Engineer: The antibody covers a surface made mostly of loops on a proprotein convertase P-domain-containing protein from Pseudonocardiaceae.

The target sequence is: MFENLNNVTIPDAGAAVYSNVTVTGIAGNAPSTLKVGVDIKHTYSGDLVIDLVAPDGSTYRLKNSSGSSTPNVVTTYTVNASSEVANGTWRLKVQDVYSQDTGYVDAWRLTF

The starting Fv is: VH: QVQLVQSGAEVKKPGSSVKVSCKASGYTFDNDAISWVRQAPGQGLEYLGIIFLEIDLTNYNEKFKGRVTITADKSTSTAYMELSSLRSEDTAVYYCARNEKEDDDSYLFFDVWGQGTMVTVSS VL: DVVMTQSPLSLPVTLGQPASISCRSSQSLVRPGGKNKLYWFQQRPGQSPRRLIYEVSNRASGVPDRFSGSGSGTDFTLKISRVEAEDVGVYYCMQELSSLATFGQGTKLEIK

A model of the two together, with the target as the first chain:
């Protein structure tokens, strides 16, 4: 398990933000069942678009924006990342695509 | 029966602060949110902000950011709104209202309202 | 900010006749999944507001079926099929594209 516990502010209706996790010591590629755990504090979860970015820059959509008015995104996604080399810098990309709600990435993690 | 009961009317001087309470009953307070809305005499409704009680998360209307603070005491099922640096234009009835958590995807806004608290700011 | 504009601002109606109130938003209220984040509230003289309609057309519990809502995007309508004396008051539309809602300026309904 590899994680980043540092807070990253999500600008209201602004540019996407990134939080990094550096993976070392894993032989070969990521699994087809890569677990991406996120803990995002936000006042309106439907504002958020979330991607996983692999070390080579490939992007995996985890969450689209939605009509959900509930706060926060606290969940674990499963991603088929089997085409990606496991070692390297992975990024969580988060963008708030609507105005007036604010939040931050509290923590996120990869489990191989 | 779901109910929100607010504290009594207040008369304040300019430059002071007011803290209005909103006591909830008849439901699980921690699962929902409490919003605050005001209405100046003869005027419409103006939103101040919200507290999501499960996670103690707040959001404030930018017009009032820096002057308004919304808090809650879960042990007494009571929300509070404090407005500082009062001016005559802050004279209004202040309402609390519940945002009901419907399912995993939504809060439905303002299903229950408090009776209102008149705050008069006069020199 | 999303601006909500109601028309008319004053609505005298003969008892038993229909009434119609328009609400226009400065931005589309549609979120992904087709949800329109539009509410209607009624405030009788001397009382707290009361929710009538949520998500354009859903009547809140206890609201008579003579109240109906319609519209999408930026244009919405509240209709009262037969106005009763108890319907006197001010009606507000409200948008919920964020956790920070905004209201229309209100429509005062009176019996003439």
């Amino acid at each position: 398990m590899f994680e980043n516990l540092n807070n990253v502010t999500i600008p209201d209706a602004g540019a996407a933000v990134y939080s990094n996790v550096t993976v070392t010591g894993i032989a070969g590629n990521a699994p087809s069942t890569l677990k991406v755990g996120v803990d995002i504090k936000h006042t309106y979860s439907g504002d958020l678009v979330i991607d996983l970015v692999a070390p080579d820059g490939s992007t995996y959509r985890l969450k689209n924006s939605s009509g959900s008015s509930t706060p926060n995104v606290v969940t674990t996604y499963t991603v088929n990342a089997s085409s990606e080399v496991a070692n390297g810098t992975w990024r969580l990309k988060v963008q708030d695509v609507y105005s007036q709600d604010t939040g931050y990435v509290d923590a996120w993690r990869l489990t191989f | 029966q779901v109910q929100l009961v607010q504290s009594g009317a207040e008369v304040k001087k300019p430059g002071s602060s007011v803290k209005v309470s909103c006591k909830a009953s008849g439901y699980t307070f921690d699962n929902d949110a409490i919003s605050w809305v005001r209405q100046a005499p003869g005027q419409g409704l103006e939103y101040l902000g919200i507290i999501f009680l499960e996670i103690d998360l707040t959001n404030y209307n930018e017009k009032f950011k820096g002057r308004v603070t919304i808090t809650a005491d879960k042990s007494t099922s009571t929300a509070y709104m404090e407005l500082s640096s009062l001016r005559s234009e802050d004279t209004a009835v202040y309402y609390c209202a519940r945002n009901e958590k419907e399912d995993d995807d939504s809060y439905l806004f303002f299903d229950v309202w408090g009776q209102g608290t008149m705050v008069t700011v006069s020199s | 900010d999303v601006v909500m504009t109601q028309s008319p601002l004053s609505l005298p109606v003969t008892l038993g006749q229909p009434a119609s109130i328009s609400c226009r938003s400065s931005q589309s209220l549609v979120r992904p999944g087709g949800k329109n984040k539009l509410y209607w509230f009624q405030q009788r003289p001397g009382q707290s507001p009361r929710r009538l309609i949520y998500e354009v057309s859903n009547r809140a519990s206890g609201v008579p079926d003579r109240f109906s809502g319609s519209g999408s995007g930026t244009d919405f309508t509240l209709k009262i099929s037969r106005v009763e004396a108890e319907d006197v008051g001010v009606y507000y539309c409200m948008q919920e594209l964020s956790s920070l809602a905004t209201f229309g300026q209100g429509t005062k309904l009176e019996i003439k």

Analyst: Each chain is numbered sequentially. I call antibody residues heavy or light, and all others are the target's. The heavy chain lies over T43 and S68 to P71, while the light chain covers Y44, D47, S65 to G67 and Y98 to D101. All structures and binding effects here are computed, so they are plausible estimates rather than measurements.

Engineer: Sum up what heavy K101Y, heavy D104E and heavy F109R together do to binding.

Analyst: A predicted improvement, and all three carry forward. Heavy Y101 rests against T70 and P71, where lysine only grazes T70. Heavy E104 loses a backbone hydrogen bond to T70, and heavy R109 newly brushes Y44 and S69. An aromatic ring suits proline, but no mutation can be credited separately.

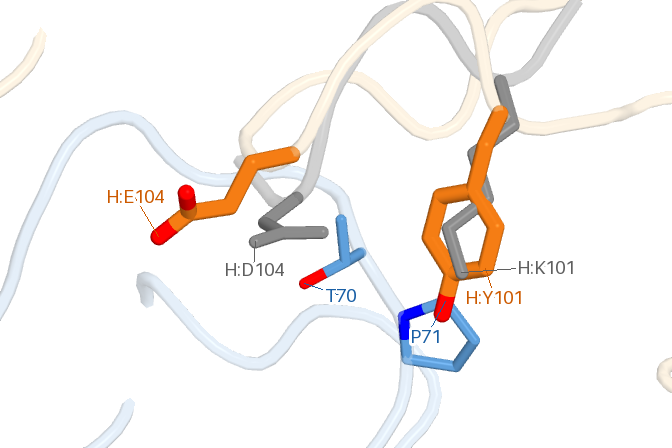
Heavy K101Y and heavy D104E near T70 and P71, with old side chains gray, new ones orange and target residues blue. These views use one predicted model apiece and draw its polar contacts as dashes; only those that persist from model to model count as bonds in the text.

Engineer: Would heavy F52V, heavy Y101R and light E96Q disrupt binding?

Analyst: Yes, predicted binding falls sharply. Heavy V52 still meets T43 and P71, but heavy R101 gives up the tyrosine's packing and light Q96 loses a hydrogen bond to S69. Those losses may add up.

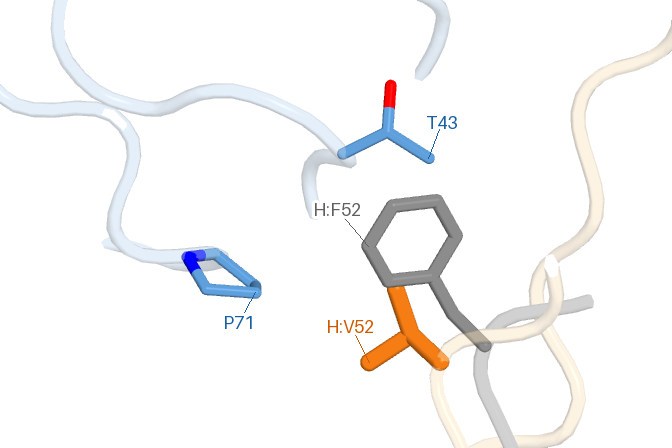
Heavy F52V beside T43 and P71.

Engineer: What's the verdict on heavy E100K?

Analyst: Neutral, with predicted binding about the same, so it isn't kept. Neither side chain holds a target contact, which probably explains why reversing the charge matters little.

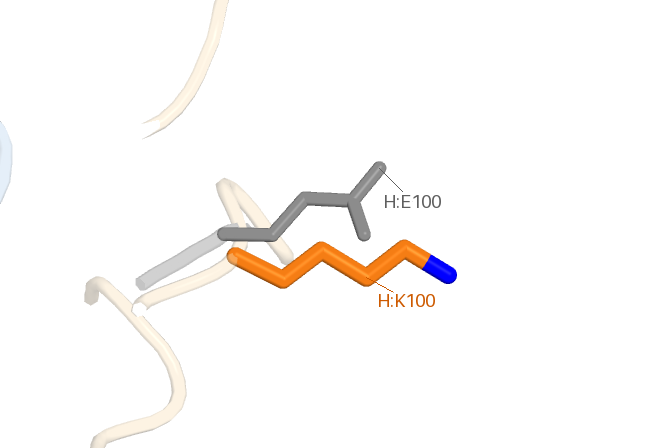
Heavy E100K, with no target residue close enough to draw.

Engineer: Suppose heavy F52H, heavy R109E and light K37L were present. Would the antibody bind more poorly?

Analyst: Yes, far more poorly in the prediction, with no reliable placement. Heavy F52's packing on T43 and P71 and light K37's hydrogen bond to the G67 backbone are at stake, but the cause is unresolved.

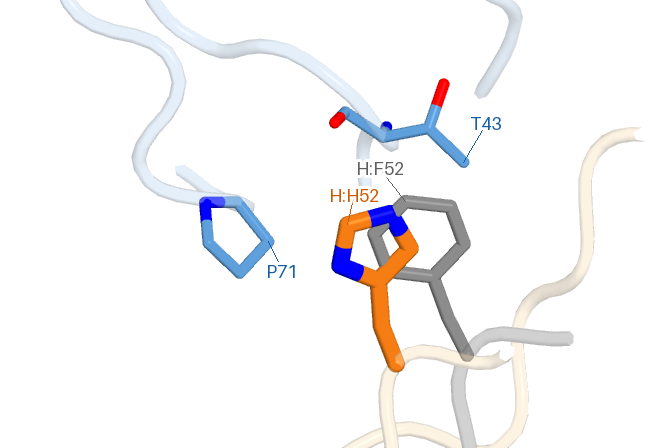
Heavy F52H beside T43 and P71.

Engineer: Is light R31Y an upgrade over the best design so far?

Analyst: No, it's a large predicted downgrade. Tyrosine still lies against Y44, G67 and Y98, but the salt bridge with D47 becomes a hydrogen bond, and bonds to the G46 and S66 backbones vanish. This site apparently needs arginine's charge and multiple donors.

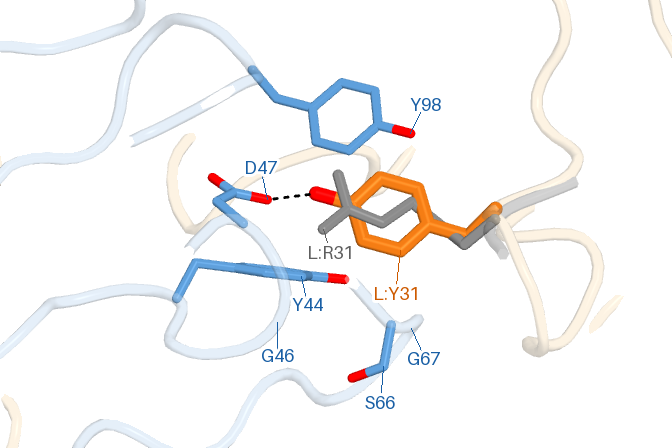
Light R31Y among Y44, G46, D47, S66, G67 and Y98.

Engineer: Briefly, how do heavy Y107H, light L97H and light S99R affect binding?

Analyst: A steep predicted decline, with no dependable pose. Beforehand, heavy Y107 covers S69 to P71, light L97 skims Y44, and light S99 hydrogen-bonds to D101. Arginine may be too bulky to replace that serine, though this variant can't establish it.

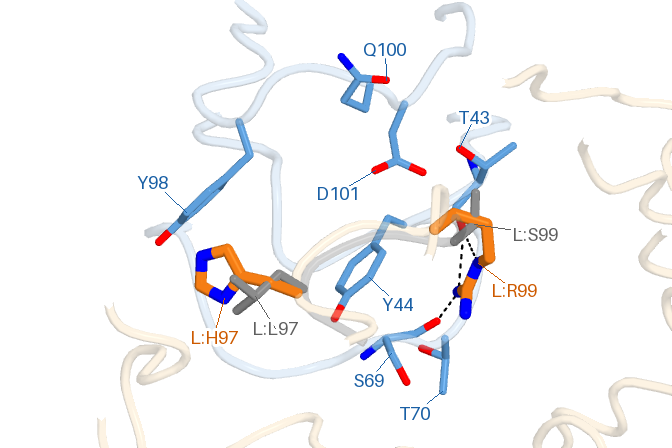
Light S99R and light L97H near Y44, Q100 and D101.

Engineer: Would heavy L57Y, light K35Y and light K37L disrupt binding?

Analyst: Yes, binding is expected to weaken. Heavy Y57 reaches beyond T43 to T102, and light Y35 spreads over S66 to S68. However, light L37 cannot hydrogen-bond to G67 as lysine does, and light R31 loses Y44 and G46. The extra packing seems not to compensate.

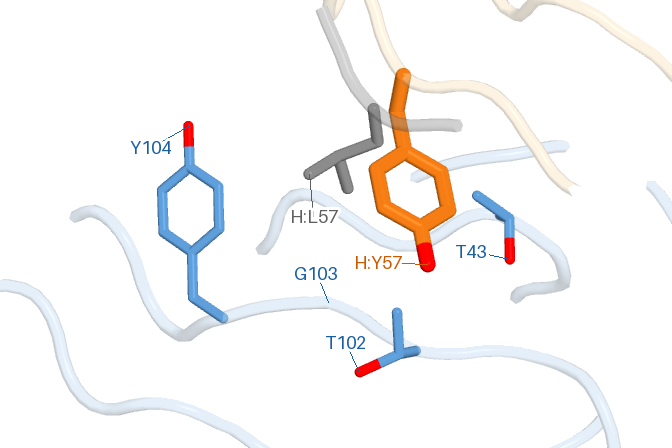
Heavy L57Y near T43, T102, G103 and Y104.

Engineer: What's the verdict on heavy F52N, heavy R109S and light P32Y?

Analyst: Unfavourable, with much weaker predicted binding and an uncertain pose. The variant removes the heavy F52 ring from T43 and P71, and the compact light P32 from S65, S66 and Y98. Either could matter, as could losing heavy R109.

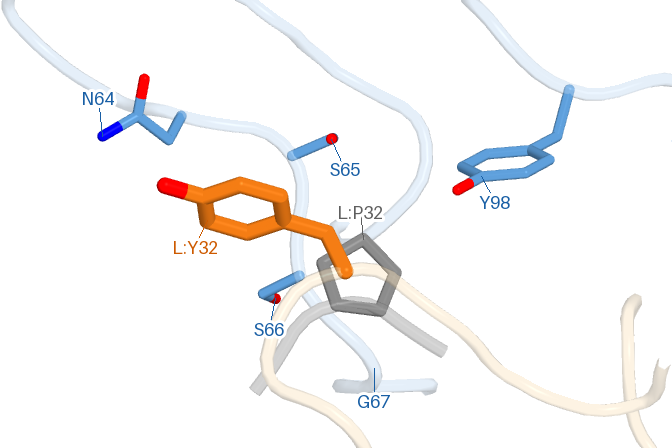
Light P32Y near S65, S66, G67 and Y98.

Engineer: Suppose we have heavy F52V, heavy Y101K and heavy R109F. Is that a poorer binder?

Analyst: Yes, a poorer one by prediction. Two mutations restore starting residues: heavy K101 lets go of T70 and P71, and heavy F109 only grazes S69. Heavy V52 keeps the phenylalanine's partners with a smaller side chain. Thinner packing around P71 is a plausible cause.

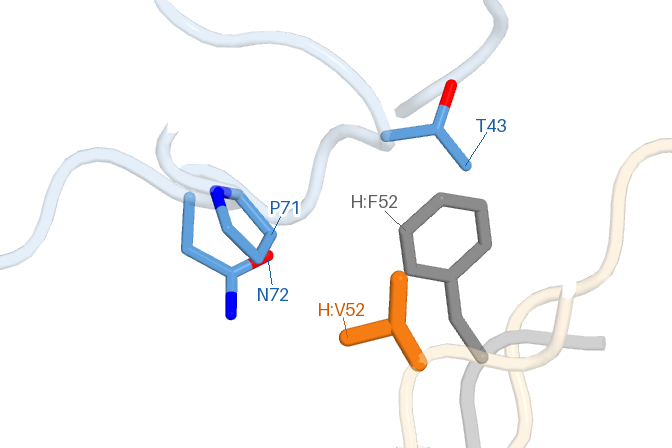
Heavy F52V near T43, P71 and N72.

Engineer: Are heavy F52H, light P32G and light E96M an upgrade?

Analyst: No, a major predicted downgrade, leaving no trustworthy pose to interpret. In principle, histidine is more polar against P71, glycine lacks proline's packing surface, and methionine is a poor substitute for glutamate's hydrogen bond to S69.

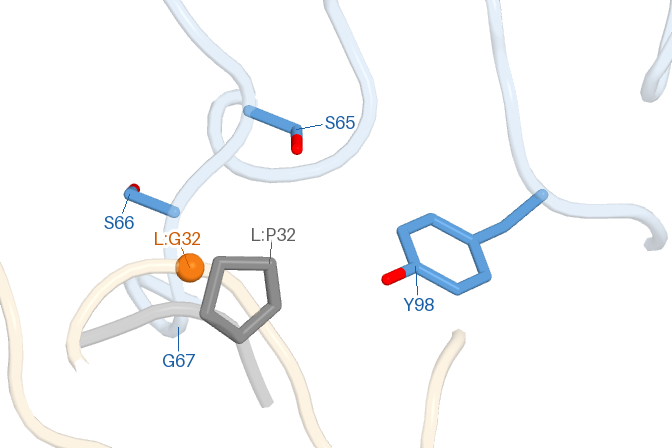
Light P32G near S65, S66, G67 and Y98.

Engineer: Describe the predicted binding effect of heavy A33G.

Analyst: Improvement, and it carries forward. Neither residue holds a target contact, so direct interactions don't explain it. Elsewhere, backbone hydrogen bonds form from heavy D103 to T70 and from heavy E104 to S68 and T70, while heavy Y101 leaves P71. Removing the methyl may let CDR-H3 settle differently.

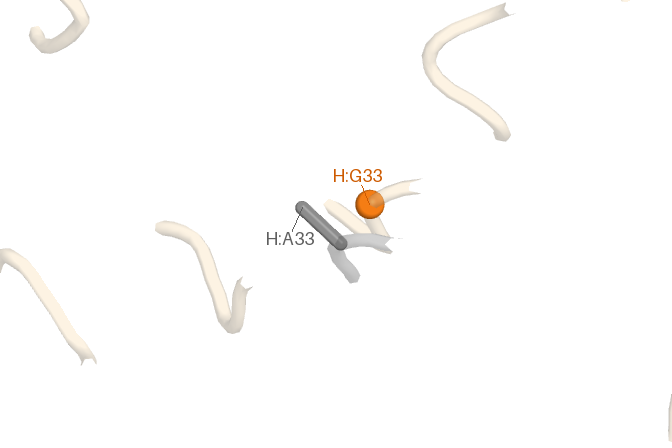
Heavy A33G, with no target residue within drawing range.

Engineer: Would light P32G alone disrupt binding?

Analyst: Yes, modelled binding weakens. Glycine preserves the backbone bond with G67 but loses the packing on S65, S66 and Y98. CDR-H3 also loses backbone bonds to S68 and T70. Proline probably supplies both surface and rigidity.

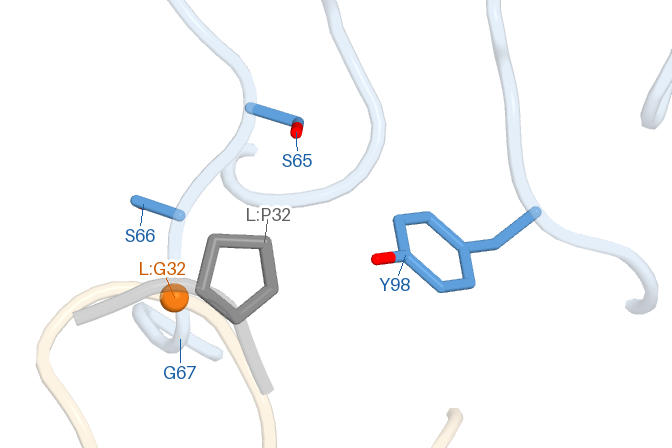
Light P32G beside S65 to G67 and Y98.

Engineer: What's the verdict on heavy F52Q, light R31Y and light K35L?

Analyst: Strongly unfavourable for predicted binding, with no settled pose. Light R31Y, which removes the D47 salt bridge, is costly even alone. Any further cost from replacing heavy F52 at T43 and P71, or light K35 at G67, can't be separated.

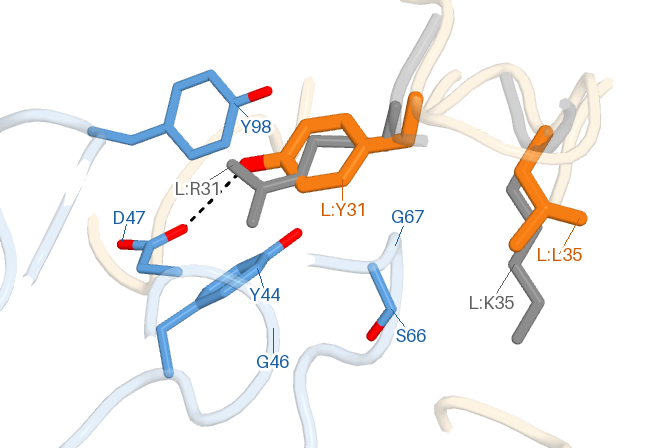
Light R31Y and light K35L near Y44, D47, G67 and Y98.

Engineer: Suppose heavy E54D, heavy D105E and light S99F were present. Would binding be poorer?

Analyst: Yes, it's predicted to be far poorer. Heavy D54 loses a faint contact with N72, and heavy E105 gains a backbone bond with S69 while its neighbours lose theirs to S68 and T70. Light F99 presses against Q100 and D101, keeping the backbone bond to D101 but lacking serine's hydroxyl bond. Covering a carboxylate with a nonpolar ring may contribute.

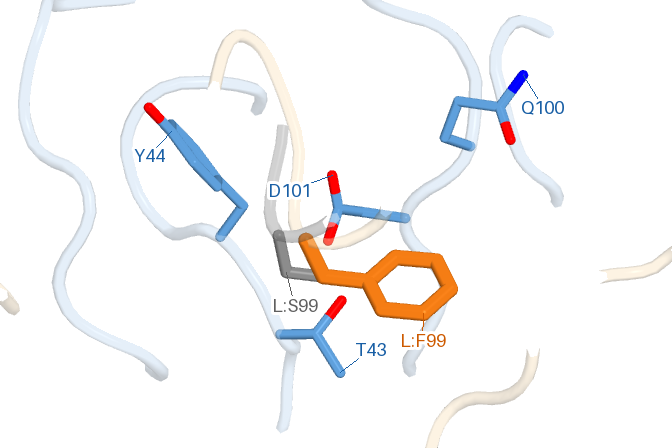
Light S99F near T43, Y44, Q100 and D101.

Engineer: Is light L100P an upgrade over the best design so far?

Analyst: No, it's a severe predicted downgrade, and the antibody can't be placed confidently. The leucine rests on the target's Q100. Proline shortens that reach and constrains the backbone, possibly distorting CDR-L3.

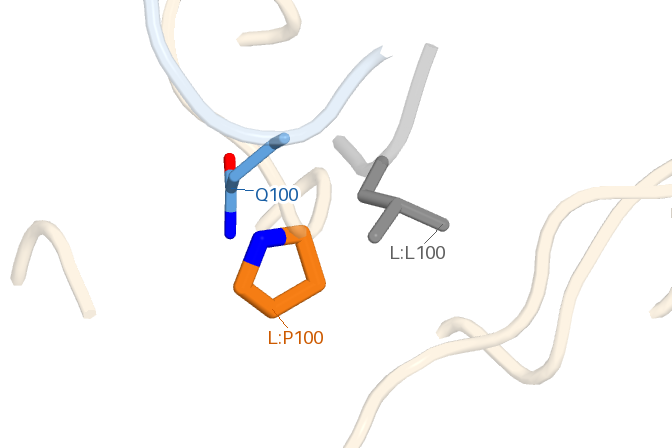
Light L100P laid onto the earlier design's pose, beside the target's Q100.

Engineer: Sum up the binding effect of heavy L53P, heavy E100K and heavy Y107F.

Analyst: A predicted improvement, and all three are kept. Heavy F107 retains the tyrosine's contacts with S69 to P71, so the hydroxyl looks dispensable. The other two positions stay off the target, while heavy L57 gains contact with H42. That contact also appears in weaker variants, so the gain remains unexplained.

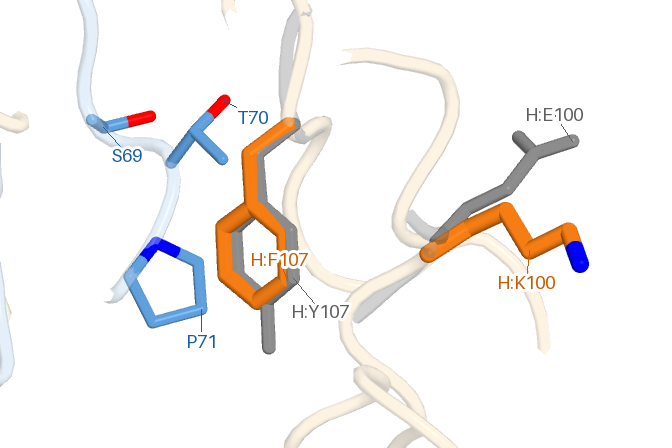
Heavy Y107F and heavy E100K, shown with S69, T70 and P71.

Engineer: Would heavy S106Y, heavy F107T and light L97M disrupt binding?

Analyst: Yes, computed binding declines. Heavy T107 hydrogen-bonds to S69 but loses the ring's packing across S69 to P71. Heavy Y106 and heavy E104 lose backbone bonds to T70, while light M97 skims Y44 as leucine does. The looser hold around T70 is the likely cause.

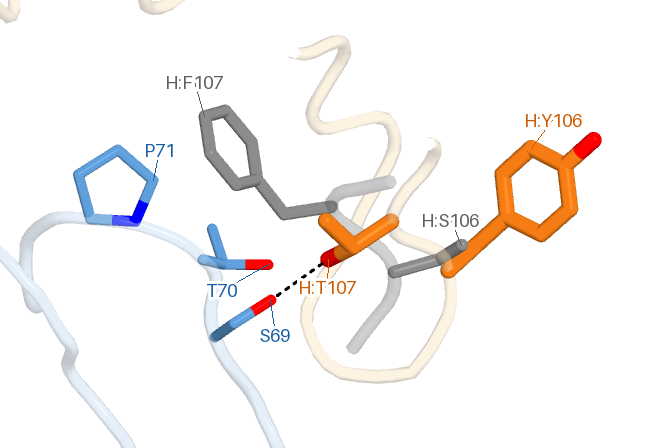
Heavy F107T and heavy S106Y near S69, T70 and P71.

Engineer: Which design is best overall?

Analyst: The one with heavy-chain mutations A33G, L53P, E100K, K101Y, D104E, Y107F and F109R and an unchanged light chain. It is predicted to bind far better than the start, with a confidently modelled interface.

Its sequence is: VH: QVQLVQSGAEVKKPGSSVKVSCKASGYTFDNDGISWVRQAPGQGLEYLGIIFPEIDLTNYNEKFKGRVTITADKSTSTAYMELSSLRSEDTAVYYCARNKYEDEDSFLRFDVWGQGTMVTVSS VL: DVVMTQSPLSLPVTLGQPASISCRSSQSLVRPGGKNKLYWFQQRPGQSPRRLIYEVSNRASGVPDRFSGSGSGTDFTLKISRVEAEDVGVYYCMQELSSLATFGQGTKLEIK

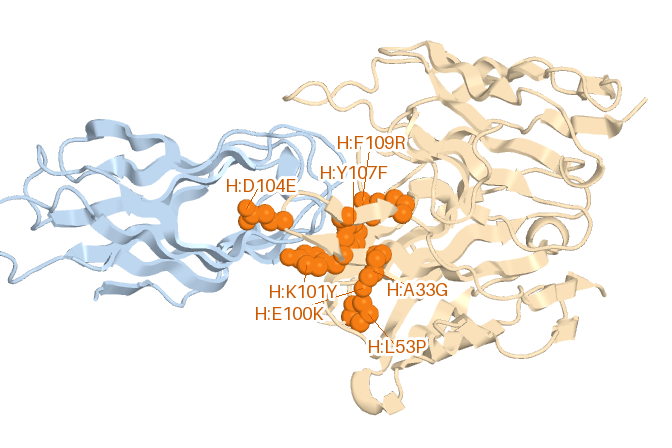
The final complex, with the target pale blue, the antibody pale orange and side chains that differ from the start as orange spheres.

Engineer: What does this target want from a binder?

Analyst: The predictions favour aromatic rings around T43 and S69 to P71, from heavy F52, heavy Y101 and heavy F107, though that evidence comes from combined mutations. They also favour glycine at heavy 33, with the CDR-H3 backbone bonding to S68 and T70. Nonpolar heavy I55 and heavy L57 cover the K41 region, and heavy N59 bonds to Q100 and D101.

Single mutations support arginine at light 31 for D47 and the nearby backbone, proline at light 32 against S65 and S66, and leucine at light 100 against Q100. Combined variants suggest keeping the hydrogen bonds of light K37, light E96 and light S99. Avoid shrinking the aromatic side chains, putting proline at light 100, or trading well-placed polar contacts for bulk.